Biochemist: The target is an acyl carrier protein from Mycobacteriales, and this largely helical site mixes greasy side chains with a histidine, a serine and lysines. How does a nanobody cover the hydrophobic parts while satisfying the polar groups among them?

The target sequence: MNDLQGAEDRVRGALNTALAGKVDLSGLGASDNLFDAGMTSHQTVQVMLALEDEFDVEFPDDRLNKATFSSIGSMVEALKDLA

The starting nanobody: QVQLQESGGGLVQPGGSLRLSCSASGSIFEDFSLGWYRQALGKQRELVANINPDGITDYIDSVKGRFTISRDNAKNMVYLQMNSLKPEDTAVYFCNAVRIDEEEDGRLTVYWGQGTQVTVSS

Predicted structure:
């Protein structure tokens, strides 16, 4: 399994679960900023929960910030550090 | 440290009403976005309704027109009025507070309550 592609695909799946119908995810690149696309604080919590469930991890306090959740790429990097 | 405490859950027949309350202990969170989440047995926790510091609300489609979220910052309270309850609304309901603090490098601060059971059954 390609680590980078596999993790990105799983993150995209979690985003679809967490944000279905609320944030337009079509055409979203891995570096595109989700907060600029309209992701709210509660939607960030939903994304966090979906990622923790998908990857069976718990984000530590020092990773709970906008930088971690700003893009698919940043989420992938944070998750690789936790694994 | 803030602690959130839910109350008002219980057993109700279909079509009935319940009002959930959530109190915060510790510091007041006027600049927090407040929300109610729910978790049905065997399912993931989902956002049901939220209310921003400026009073703007949002709801999932399945509860629109039946549920009303409100906040009383002076009393550190958030409420969920649930009318026309259906069996599908059966879940543990959790109070939540979240803030992104741009002055602290975008720190995401999240608090959860312990949950209160709502059961809608004839």
């Amino acid at each position: 399994m390609n680590d980078l592609q596999g993790a990105e695909d799983r993150v995209r799946g979690a985003l679809n679960t967490a944000l279905a119908g609320k944030v337009d995810l079509s055409g979203l690149g891995a570096s595109d900023n989700l907060f600029d696309a309209g992701m709210t604080s509660h939607q960030t919590v939903q994304v966090m929960l979906a990622l923790e469930d998908e990857f069976d991890v718990e984000f530590p306090d020092d990773r709970l910030n906008k930088a971690t959740f700003s893009s698919i790429g940043s989420m992938v990097e944070a998750l690789k550090d936790l694994a | 440290q803030v602690q959130l405490q839910e109350s008002g859950g219980g057993l109700v027949q279909p079509g009935g009403s319940l009002r959930l309350s959530c109190s915060a202990s510790g510091s007041i969170f006027e600049d927090f976005s407040l929300g109610w989440y729910r978790q049905a047995l065997g399912k993931q926790r989902e956002l049901v309704a939220n209310i921003n510091p400026d009073g703007i609300t949002d709801y999932i489609d399945s509860v629109k027109g039946r549920f009303t979220i409100s906040r009383d910052n002076a009393k550190n309270m958030v409420y969920l009025q649930m009318n026309s309850l259906k069996p599908e609304d059966t879940a543990v309901y959790f109070c939540n507070a979240v803030r992104i603090d741009e002055e602290e490098d975008g720190r995401l601060t999240v608090y959860w309550g312990q949950g209160t059971q709502v059961t809608v059954s004839s």

Structural biologist: It begins with framework Tyr37 and Trp112 against target Val45, CDR1 hydrogen-bonded to target His42, and CDR3 lying along target Leu64 to Lys66. Numbering is sequential along each chain, not an antibody scheme. All structures and effects here are model predictions, and real binding may differ.

Biochemist: Each step substitutes nanobody residues in the parent, the best design so far. What does Leu108Ile do?

Structural biologist: Predicted affinity is higher. This CDR3 residue keeps its backbone hydrogen bond to target Leu64 and trades contact with target Thr44 for Asn65 and Phe69. Branching nearer the backbone probably suits that patch, although binder Ile100 and Val110 lose some packing. Ile108 joins the parent.

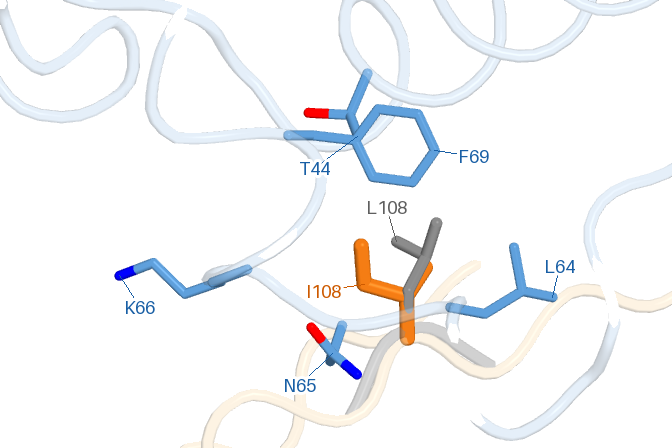
Leu108Ile near target Thr44, Leu64 and Phe69, with the old side chain gray, the new one orange and target residues blue. The close-ups each come from a single predicted structure, whose polar contacts are dashed; a bond that most other predictions lack is treated as absent in the text.

Biochemist: And Leu34Ser + Asn96Thr + Glu102Trp + Gly106Asp?

Structural biologist: Predicted affinity is far lower. Trp102 cannot form the glutamate's salt bridge to target Lys66, a plausible cost. Ser34 and Asp106 preserve their backbone bonds to target His42 and Lys66, respectively, and position 96 stays marginal. No single substitution can be blamed.

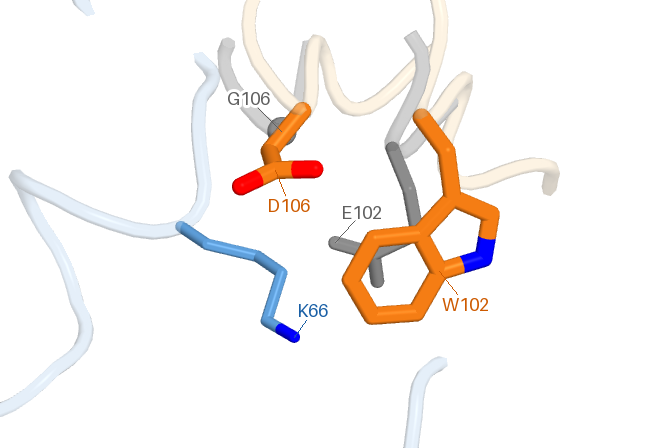
Gly106Asp and Glu102Trp beside target Lys66.

Biochemist: What about Ile100Leu + Asp105His + Arg107Lys + Ile108Pro?

Structural biologist: This gives much lower predicted affinity. Pro108 loses the packing against target Leu64, Asn65 and Phe69, and the backbone bond to Leu64 passes to binder Thr109. Proline, rigid and lacking an amide hydrogen, may distort the loop. Leu100 actually gains contacts, while positions 105 and 107 had little to lose.

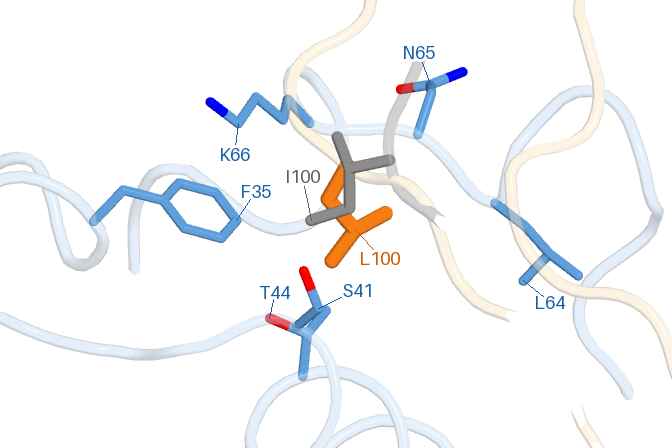
Ile100Leu among target Phe35, Ser41, Thr44 and Lys66.

Biochemist: Val98Thr, also in CDR3?

Structural biologist: Predicted affinity is essentially unchanged, so the parent stays. Threonine, shaped like valine, still touches target Ser41 and Val45 but leaves His42. That histidine swaps hydrogen bonds with binder Ser33 and Leu34 for bonds with CDR2 Asn50 and Asp58, while Ser33 turns to target Ser41. The exchange appears even.

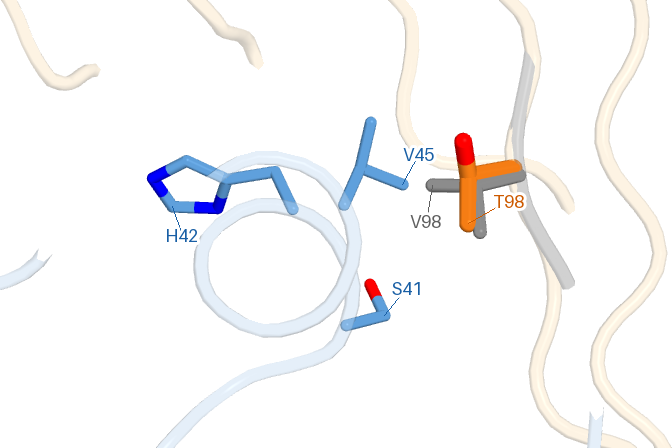
Val98Thr beside target Ser41, His42 and Val45.

Biochemist: How does Leu34Ala + Ile100Leu + Gly106Arg + Val110Arg fare?

Structural biologist: Far lower in predicted affinity. The nanobody shifts on the target. Ala34 lacks the backbone bond to target His42, and Arg106 lacks the one to Lys66, whose positive charge may repel it. Leu100 remains packed, and Arg110 reaches target Met48 and Glu52, but the new contacts apparently cannot compensate.

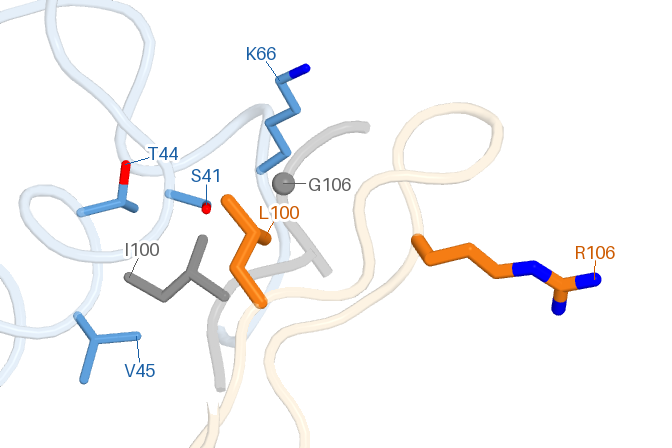
Ile100Leu and Gly106Arg near target Ser41, Thr44 and Lys66, with the old binder laid onto the new pose.

Biochemist: Arg107Lys alone?

Structural biologist: It leaves predicted affinity about level. Both side chains are positive, and both merely graze target Leu64 and Asn65.

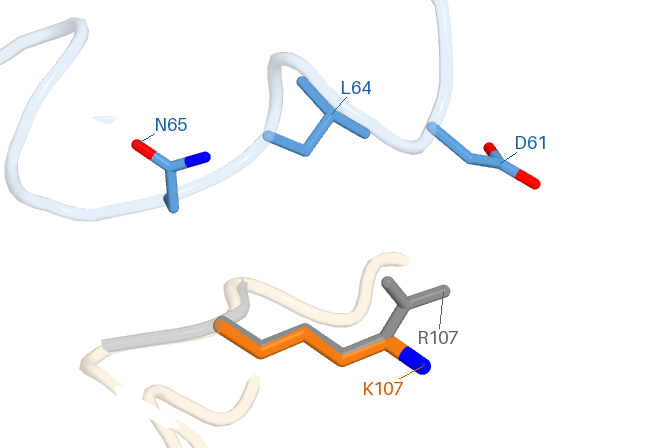
Arg107Lys near target Asp61, Leu64 and Asn65.

Biochemist: Then Leu34Ile + Gly35Pro + Glu102Leu + Arg107Thr?

Structural biologist: Predicted affinity is lower. Pro35 in CDR1 rests against target His42, but binder residues 33, 34 and 37 lose their hydrogen bonds to that histidine, while Asn50 gains one. Leu102 gives up the salt bridge to target Lys66, and Thr107 remains peripheral. Either polar loss could contribute.

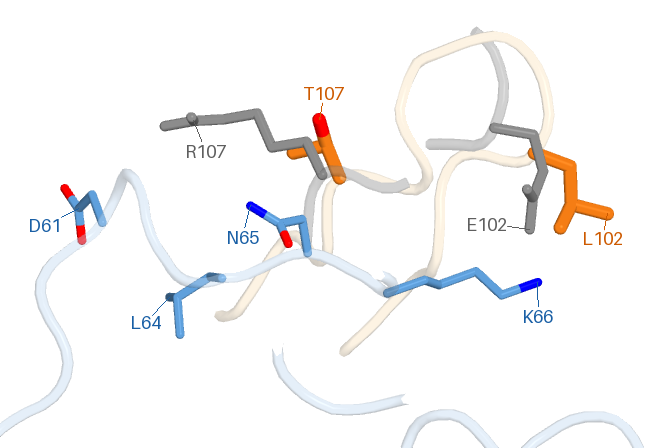
Arg107Thr and Glu102Leu near target Leu64, Asn65 and Lys66.

Biochemist: What happens with Glu103Ala?

Structural biologist: Predicted affinity hardly moves. Unlike its neighbor Glu102, this CDR3 glutamate has no lasting partner on the target, and neither does alanine.

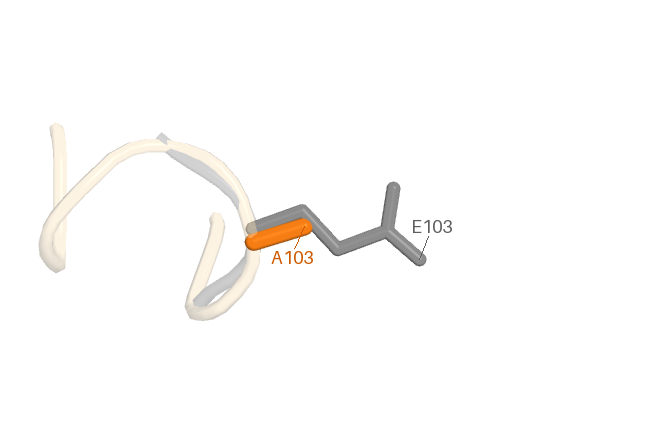
Glu103Ala, with no target residue close enough to draw.

Biochemist: And Asp31Leu + Val98Thr + Arg107Lys + Val110Ile?

Structural biologist: Predicted affinity is higher, and all of these enter the parent. Val110 only brushed target Val45, whereas the larger Ile110 packs against both Val45 and Met48. The hydrogen bonds around target His42 rearrange as with Thr98 before. Since Thr98 and Lys107 were each neutral alone, and Leu31 in CDR1 makes no contact, better hydrophobic filling by Ile110 is the likeliest cause, though it is never tested alone.

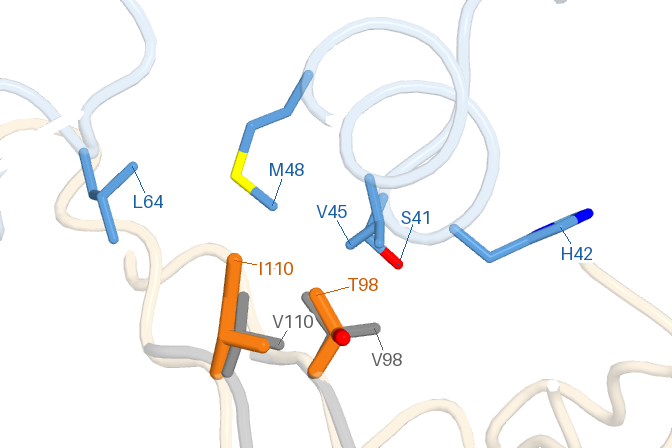
Val98Thr and Val110Ile near target Ser41, His42, Val45 and Met48.

Biochemist: From that parent, Ser33Ala + Asp58Glu + Gly106Glu + Ile108Leu?

Structural biologist: The result is far lower predicted affinity. Ala33 has no hydroxyl to bond with target Ser41. Glu58 keeps the salt bridge to target Lys22 and the bond to His42, but no longer nestles against the histidine. Leu108 trades target Asn65 for Thr44, undoing an earlier favorable substitution. Glu106 adds a salt bridge to target Lys66, which does not rescue the combination.

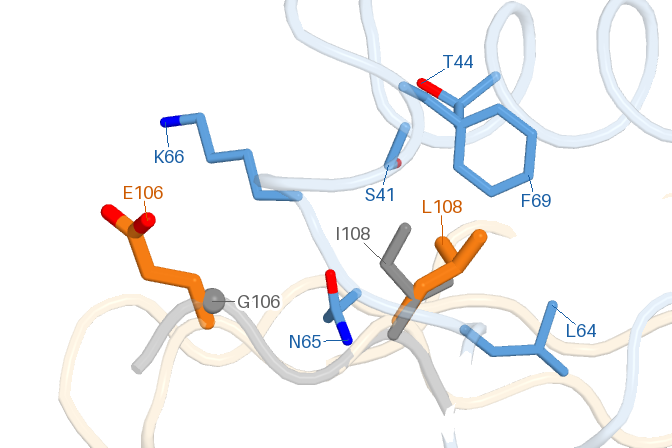
Ile108Leu and Gly106Glu near target Thr44, Leu64, Asn65, Lys66 and Phe69.

Biochemist: What does Glu103Ala do in this parent?

Structural biologist: Again predicted affinity is about the same, and neither residue engages the target.

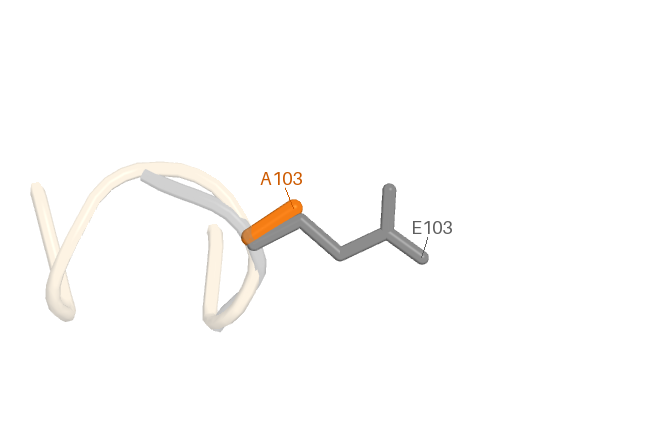
Glu103Ala, without any target residue near enough to show.

Biochemist: Asn50Phe + Asp58Ser + Asp105Glu + Lys107Phe?

Structural biologist: Predicted affinity ends up much lower. In CDR2, Phe50 touches target His42 but cannot hydrogen-bond to it, and Ser58 loses both His42 and Lys22. Binder Glu102 also releases target Lys66, while positions 105 and 107 still contribute little. Binder Ser33 and Tyr37 take over bonding to His42, so the lost salt bridges may matter more.

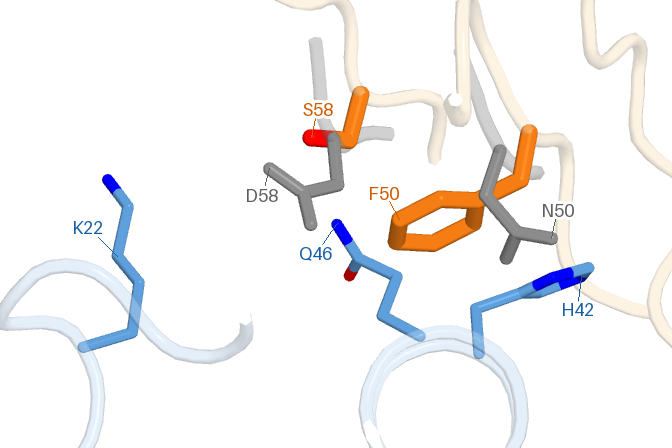
Asp58Ser and Asn50Phe near target Lys22, His42 and Gln46.

Biochemist: How about Asp58His + Ile100Asn + Gly106Ser + Ile108Asp?

Structural biologist: Here predicted affinity is far lower. His58 loses the salt bridge to target Lys22. Asn100 bonds to target Ser41 but leaves Phe35 and Lys66, Ser106 lets go of Lys66, and Asp108 abandons Phe69 and the backbone bond to Leu64. Polar groups probably suit these aromatic patches poorly, though the effects cannot be separated.

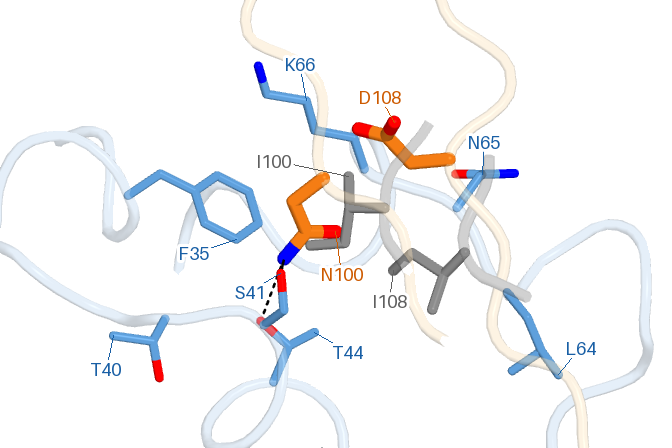
Ile100Asn and Ile108Asp near target Phe35, Ser41, Leu64 and Phe69.

Biochemist: And Ile28Gly?

Structural biologist: There is no clear change in predicted affinity. This CDR1 position stays clear of the target with or without a side chain.

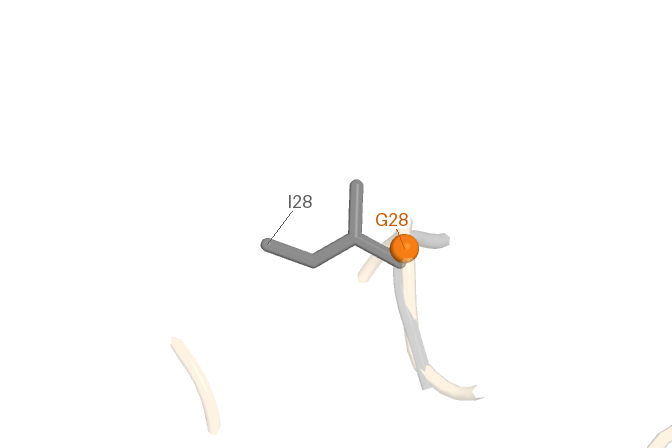
Ile28Gly, with no target residue within drawing range.

Biochemist: What of Thr98Asp?

Structural biologist: Predicted affinity is lower. Aspartate adds hydrogen bonds to target Ser41 and His42, but binder Ser33 and Asp58 lose theirs to those residues, and binder Tyr37 leaves target Val45. Valine and threonine performed alike here, so the likely trouble is a charge beside hydrophobic Val45, costly to strip of water and competing for polar partners.

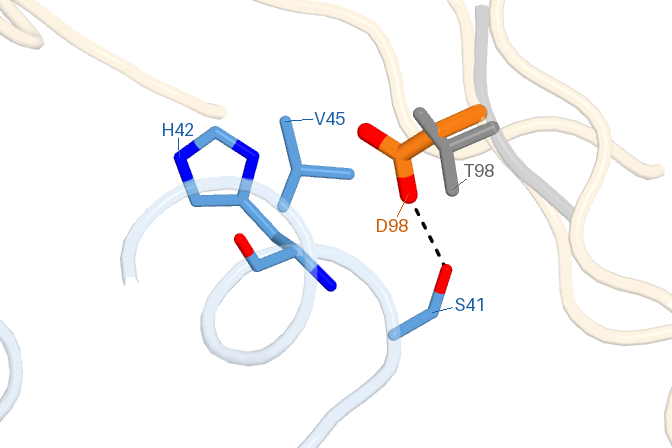
Thr98Asp beside target Ser41, His42 and Val45.

Biochemist: Glu104Arg?

Structural biologist: Predicted affinity holds about steady despite the charge reversal. Neither side chain at this CDR3 position makes a persistent target contact, and the parent is retained.

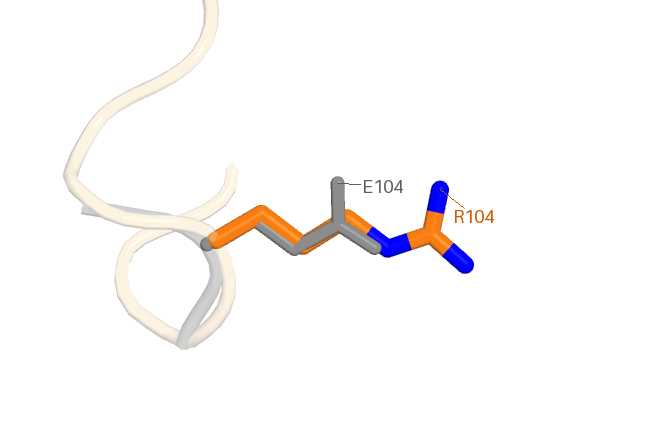
Glu104Arg, with no target residue close enough to appear.

Biochemist: Which design is best overall?

Structural biologist: The one carrying Asp31Leu + Val98Thr + Arg107Lys + Leu108Ile + Val110Ile. Its predicted affinity is higher than the start's, and its interface is modelled with confidence.

Its sequence: QVQLQESGGGLVQPGGSLRLSCSASGSIFELFSLGWYRQALGKQRELVANINPDGITDYIDSVKGRFTISRDNAKNMVYLQMNSLKPEDTAVYFCNATRIDEEEDGKITIYWGQGTQVTVSS

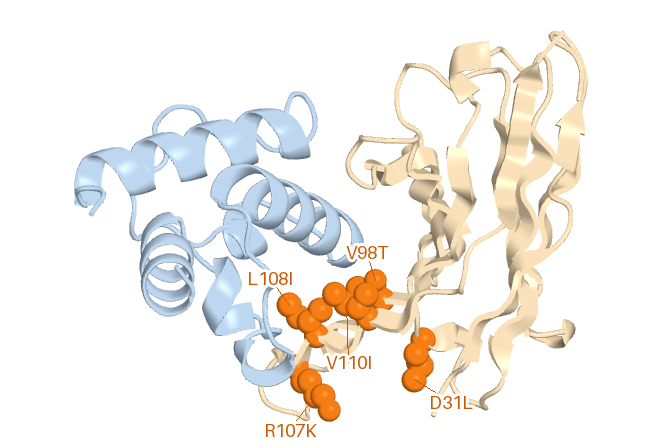
The final complex, target pale blue and binder pale orange, with side chains that differ from the start as orange spheres.

Biochemist: So what does this target want from a binder?

Structural biologist: The predictions favor branched hydrophobic side chains in CDR3: Ile108 against target Leu64 and Phe69, Ile100 against Phe35, and Ile110 against Val45 and Met48. Beside them, framework Tyr37 and Trp112 cover target Val45 and Leu49. Position 98 suits a small, uncharged residue such as valine or threonine.

Around that core, they favor keeping binder Asp58 and Glu102 opposite target Lys22 and Lys66, Asn50 bonded to target His42, Ser33 to target Ser41, and the backbone bonds from Gly106 and Ile108, although that evidence comes from combined substitutions. Binder positions 28, 103, 104 and 107 tolerate the single changes tried. Avoid aspartate at 98 and, less certainly, proline or charge at 108, a polar residue at 100, and replacing Gly106. An added hydrogen bond or salt bridge may not pay if it displaces contacts already there.